The target is the LytTr DNA-binding domain protein from Staphylococcaceae.

Target sequence: MKIQVDYSEQMTHDELLITCNKHNHDIDKLLTLINDFYNQPSYQVRDLNNDIYFIAQHDIYSFRFENRLLKIYTLKGTFILNERLYKVKEHLASHFLQISKSEIINTMFIDHLVLNKNGIIEIIFTNNDSTYSSRRYLKSIKEALKL

Starting binder sequence: QELTEAEQGALDDLSGAIRSVRREAMAQARRVKNAGPGNLSEELRRINEQFARQALRLLRQALRGATNPEFIREAQEIAAEEILFLPRFSESLQ

Every structure here is modelled and every binding outcome is predicted from that model, not measured.

How do Q8R and D13H in the binder's helix 1, with S92L in helix 3, affect the starting design?

Computed binding stays about level, so the start remains the reference, the design to beat and build on. H13 gives up the aspartate's salt bridges to target R68 and R84, but lies against N67 and R68 and hydrogen-bonds to the R68 backbone. R8 leaves target Y86, L92 loses a faint contact with target N118, and the pose shifts. The histidine's new contacts may offset the losses.

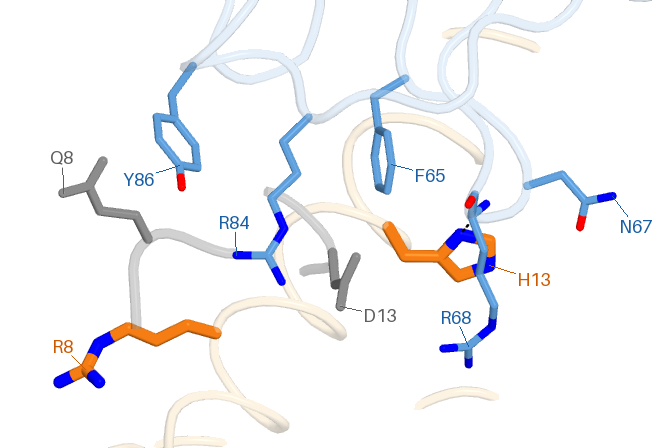
D13H and Q8R near target F65, N67, R68, R84 and Y86, with old side chains gray, new ones orange and target residues blue. Dashes in these pictures mark polar contacts in a single prediction; a bond that most other predictions lack is treated as absent in the text.

What happens with L11W and S15Y in helix 1 and E74Y in helix 3?

Computed binding goes down, and the model cannot place the binder reliably. In the reference, L11 and S15 sit by target K101, while E74 forms a salt bridge with target R136. Crowding by the rings or loss of the charge pair could be responsible.

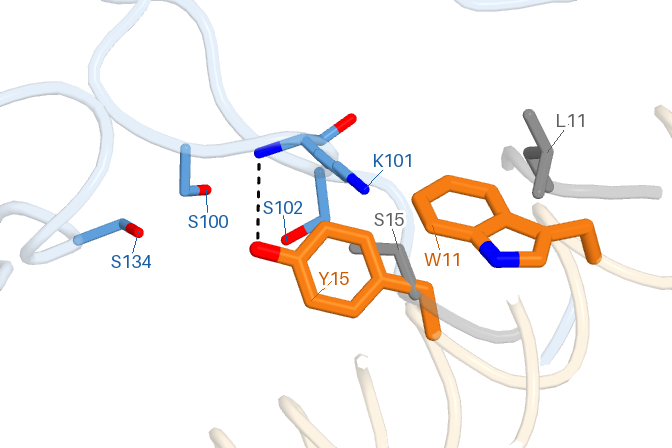
S15Y and L11W beside target S100, K101, S102 and S134.

How does a design with G16R in helix 1 and R88H in helix 3 fare?

It lowers computed binding and yields no dependable pose. Binder G16 lies just off target F65, E66, N67 and S102, where an arginine may have no room. R88 had contacted target N118 and I120, so its replacement could also contribute.

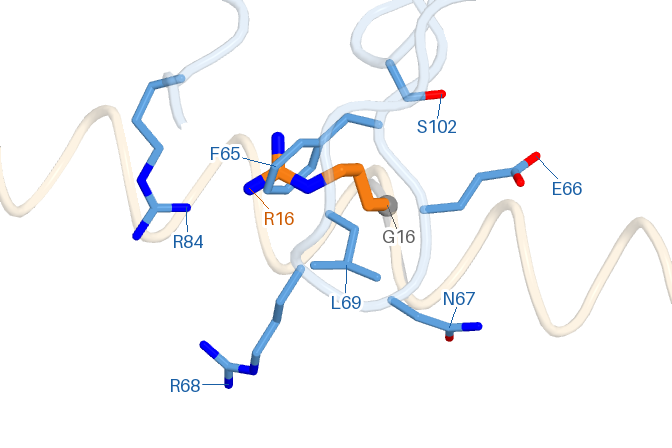
G16R laid onto the reference pose, among target F65, E66, N67, R68 and S102.

What follows from E81D and R88A, both in helix 3?

Computed binding goes up sharply, and this design becomes the reference. D81 keeps the glutamate's hydrogen bonds to target S134 and the backbone of R135 and R136, using a shorter, less flexible side chain. A88 retains the backbone hydrogen bond to target N118 while removing a positive charge near target R135. A better-seated acid and reduced repulsion are both plausible, and their shares cannot be separated.

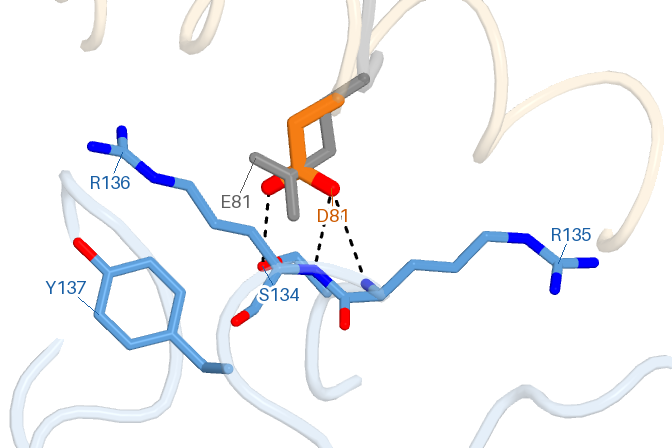
E81D with target S134, R135, R136 and Y137.

With D81 and A88 carried forward, what do A10M and S15D in helix 1 do?

They bring computed binding down. Position 10 makes no lasting target contact either way. S15 simply rested against target K101, whereas D15 adds hydrogen bonds across S100, K101 and S102. Meanwhile, binder E5 loses its salt bridge to target K87, and binder Q8 leaves target Y86. The new bonds may not repay those losses and the cost of stripping water from an acid.

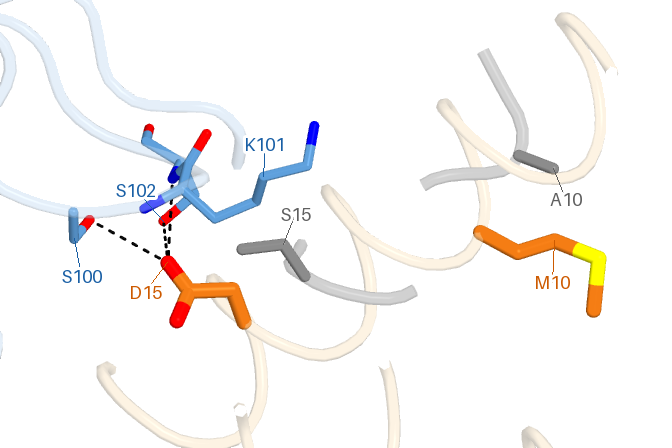
S15D and A10M, shown with target S100, K101 and S102.

Where does pairing R23A in helix 1 with I78D in helix 3 lead?

Computed binding goes up, making this the new reference. A23 gives up a salt bridge to target E66 but also removes a like charge near target K71. D78 lies against target K101, as the isoleucine did, and adds a salt bridge to R136. Binder D12 trades its salt bridge with target K101 for a hydrogen bond to the L85 backbone. Either substitution could account for the gain.

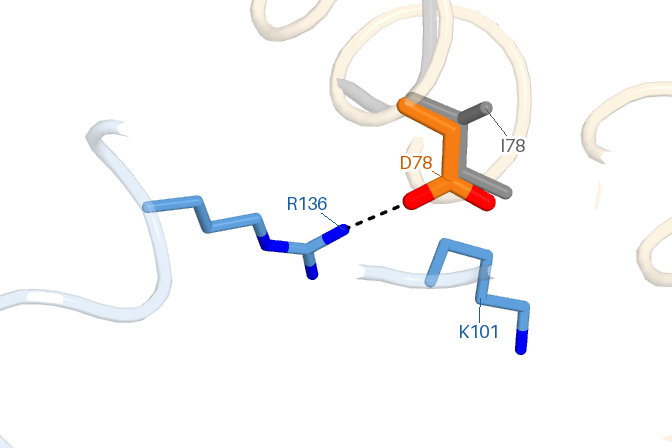
I78D next to target K101 and R136.

Now that the reference includes A23 and D78, what comes of Q8H in helix 1 and F89H in helix 3?

Computed binding falls steeply. H8 still rests on target Y86, but H89 loses the phenylalanine's packing against target Y132 and only grazes K117. The binder shifts, and its A88 loses the hydrogen bond to target N118. The missing aromatic contact seems the likelier cause.

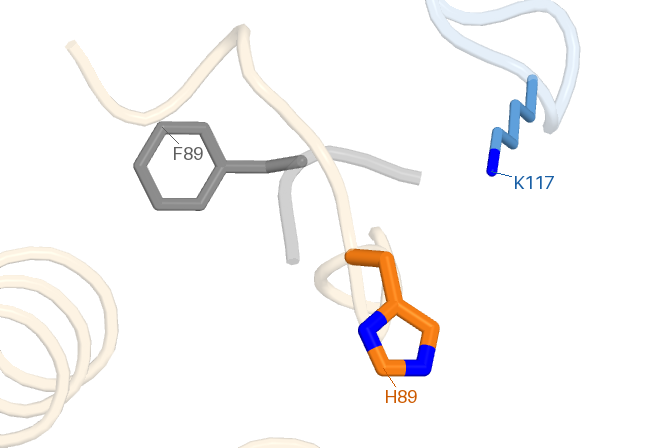
F89H near target K117, with the old binder laid onto the new pose.

What if S15D in helix 1 is combined with F85N in helix 3?

The result is a large drop in computed binding. D15 again hydrogen-bonds to target S100 through S102. F85 had covered both I120 and Y132 of the target, but the small, polar N85 reaches only I120, and the pose shifts. Lost hydrophobic packing probably matters, although D15 may share the blame.

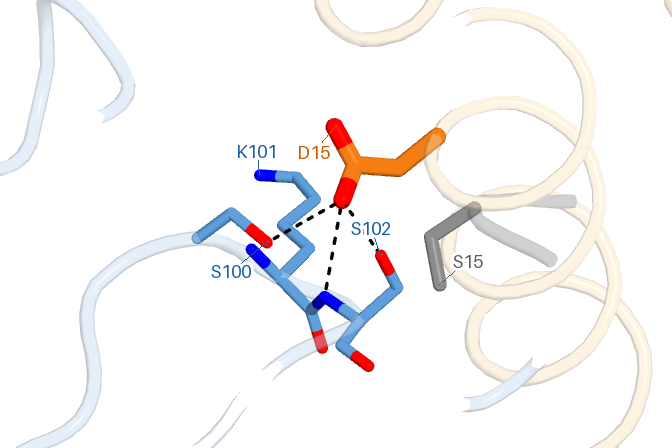
S15D alongside target S100, K101 and S102.

How does the interface respond to L84I and F89V in helix 3?

Computed binding goes far down. I84 gains contacts with target I120 and Y132 that the leucine lacked, but V89 no longer reaches Y132. As the pose shifts, binder Q8 leaves target Y86, and binder D12 loses its hydrogen bonds to the target's L85 and Y86 backbone. This suggests that position 89 needs size or ring shape as well as hydrophobicity.

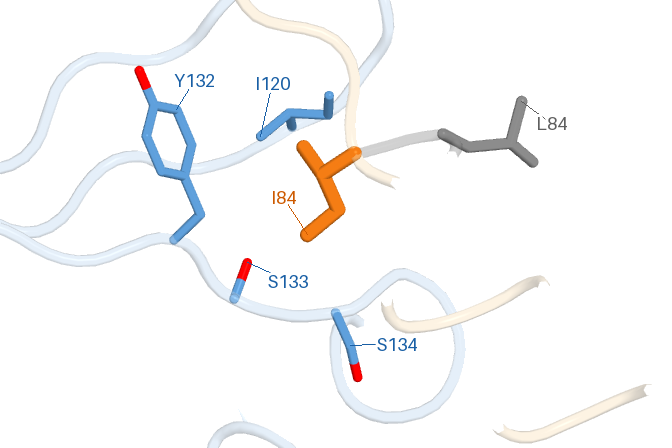
L84I by target I120, Y132, S133 and S134, with the old binder laid onto the new pose.

What is the effect of S15L in helix 1 together with E91K in helix 3?

Computed binding declines sharply. L15 extends the serine's contact with target K101 to S102, and K91 settles against target N118, which the glutamate only brushed. Those local contacts do not explain the decline. Binder D12 does lose its hydrogen bonds to the backbone of target L85 and Y86, perhaps because leucine nudges helix 1.

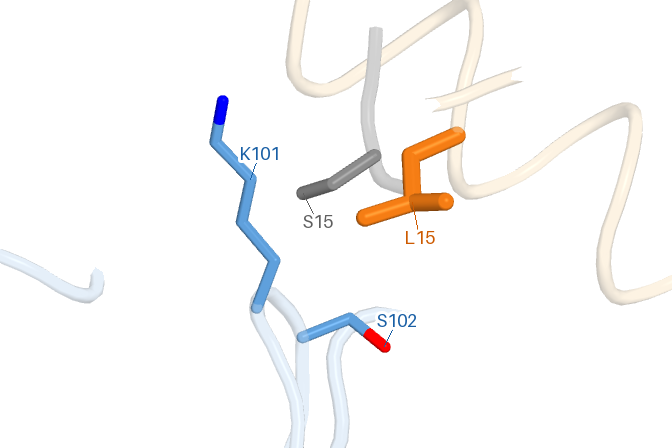
S15L beside target K101 and S102.

Which way do G9E and D13Q, a turn apart in helix 1, move the prediction?

Computed binding goes down by a wide margin. E9 forms a salt bridge with target R84 in place of the glycine's backbone hydrogen bond. Q13 loses the bridges to target R68 and R84 and lies on F65, while binder D12 loses contacts with target F65 and L85. Since the design with H13 tolerated losing those bridges, the disturbance around D12 may matter too.

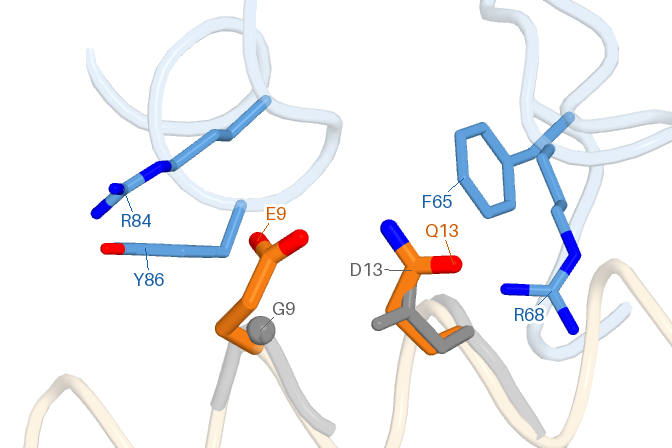
D13Q and G9E with target F65, R68, R84 and Y86.

What do E5K in helix 1 and A88Q and F89K in helix 3 produce?

They produce a steep fall in computed binding. None of the new residues holds a target contact, whereas their predecessors engaged target Y86, N118 and Y132, respectively, and the pose shifts. The result fits the other replacements of F89, though both ends of the interface are disturbed here.

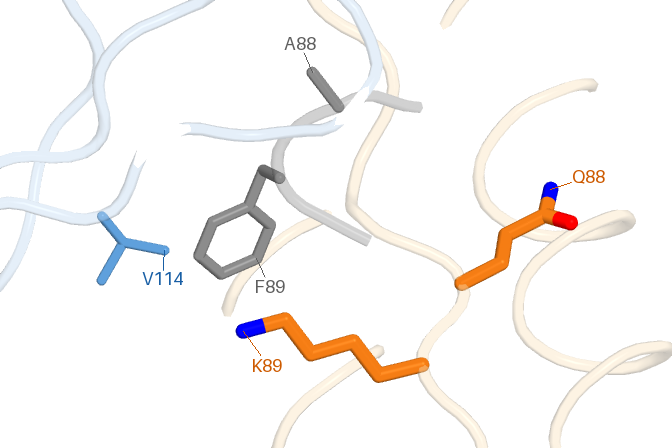
F89K and A88Q with target V114, the old binder laid onto the new pose.

How does a design bearing A17H in helix 1 and D81W in helix 3 compare?

Its computed binding is far lower. Position 17 stays clear of the target. W81 spreads over target G119, I120, S134, R135 and L138 in a different pose, but lacks the aspartate's hydrogen bonds to S134 and the R135 and R136 backbone. Broad packing apparently cannot replace a carboxylate that accepts bonds from backbone amides.

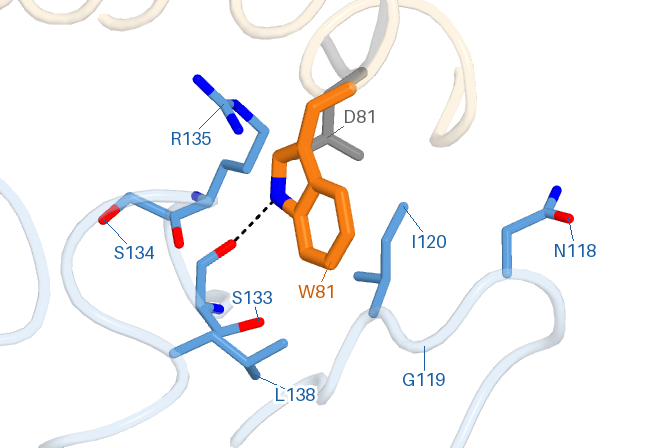
D81W among target G119, I120, S133, S134, R135 and L138, with the old binder laid onto the new pose.

What results from D12H and R30L, both in helix 1?

Computed binding drops a long way. H12 contacts target F65, R84, L85 and Y86 and keeps the hydrogen bond to the L85 backbone, but loses the one to Y86. Next door, binder D13 loses its salt bridge to target R68. R30 had only skimmed target Y132, so position 12 is the stronger suspect.

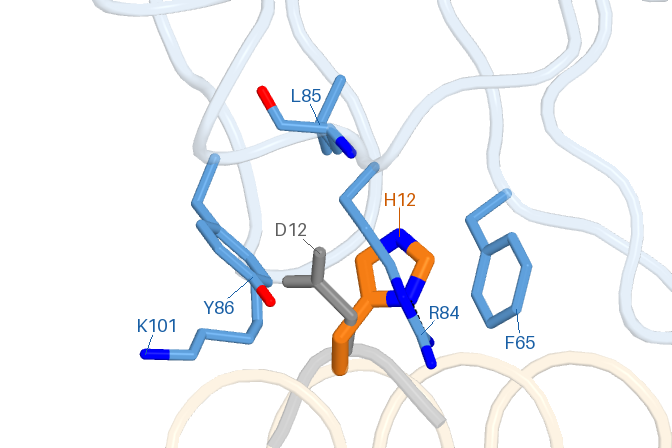
D12H amid target F65, R84, L85, Y86 and K101.

What happens when D13Q and S20Q in helix 1 join D81E in helix 3?

Computed binding goes down heavily, and no trustworthy pose emerges. In the reference, D13 pairs with target R68 and R84, S20 hydrogen-bonds to target N67, and D81 holds target S134 through R136. The starting design accommodated E81, so the failure to dock probably involves more than that substitution.

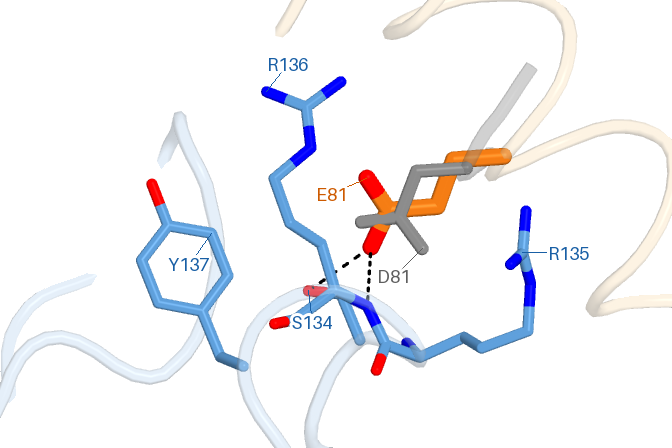
D81E near target S134, R135, R136 and Y137.

How about R30Y in helix 1 with D81E and F85T in helix 3?

Computed binding again sinks far below the reference, with the binder's placement uncertain. R30 had little contact with target Y132 to lose. Threonine is probably too small to span target I120 and Y132 as F85 does, and the longer acid one turn away may compound the problem.

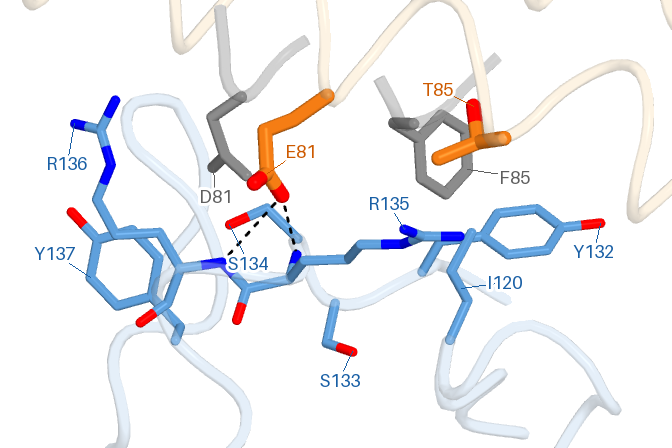
D81E and F85T with target I120 and Y132 through Y137.

What do E5D and S15A in helix 1 and D78I in helix 3 do together?

Computed binding goes up, and this design becomes the reference. D5 preserves the backbone hydrogen bond to target Y86, while A15 and I78 both rest against target K101, plausibly suiting its hydrocarbon stem. Position 78 loses its salt bridge to target R136, but binder D12 regains one with K101. The return to isoleucine suggests that D78 is dispensable, though no substitution here is isolated.

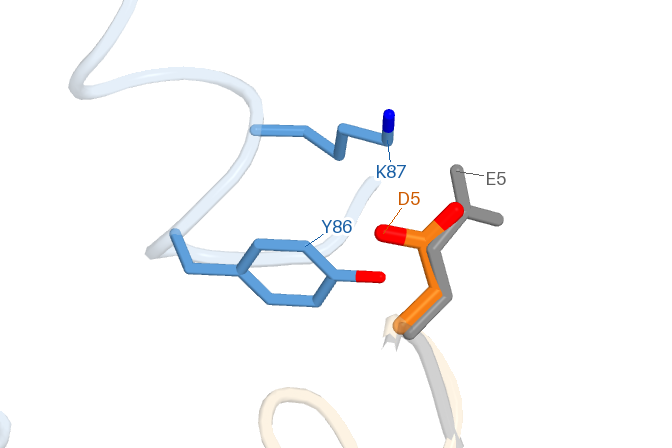
E5D beside target Y86 and K87.

That design is the best overall, with computed binding far above the start. It carries E5D, S15A, R23A, E81D and R88A, and its interface is predicted with confidence.

Final binder sequence: QELTDAEQGALDDLAGAIRSVRAEAMAQARRVKNAGPGNLSEELRRINEQFARQALRLLRQALRGATNPEFIREAQEIAADEILFLPAFSESLQ

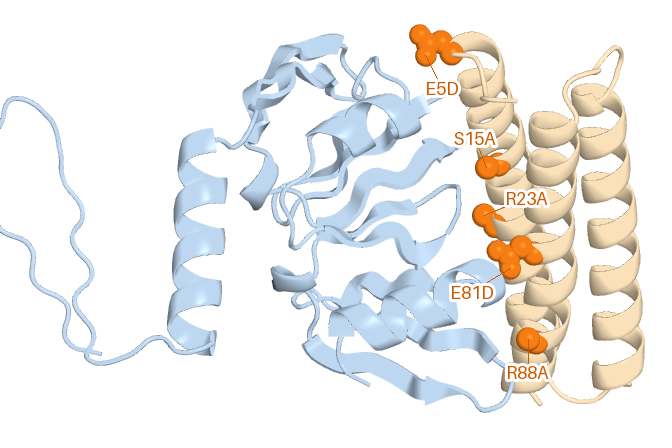
The whole final complex, with the target pale blue, the binder pale orange and side chains that differ from the start as orange spheres.

Against this target, the predictions favor well-placed acids facing its basic surface and aromatic rings on its hydrophobic patch. In binder helix 3, that means aspartate at 81 for target S134 and the R135 and R136 backbone, phenylalanine at 85 for target I120 and Y132, and another at 89 for Y132. A small, neutral residue at 88 suits the spot near target N118 and R135. Position 78 accepts isoleucine or aspartate, while binder E74 and E77 pair with target R136.

In helix 1, the favored design uses D12 to engage target K101 and the L85 and Y86 backbone, and D13 to pair with target R68 and R84, although histidine at 13 is tolerated in one design. Positions 15 and 16 stay small. Binder R19 bridges to target E66 and E103 and binder M26 rests on target Y132, though neither is varied, and binder S20 bonds to target N67.

The predictions argue against bulk at 15, 16 or 81, an acid at 15, and replacing D12 or either phenylalanine, with each lesson inferred from grouped substitutions. Extra contacts are no guarantee of higher computed binding, especially when they displace these anchors.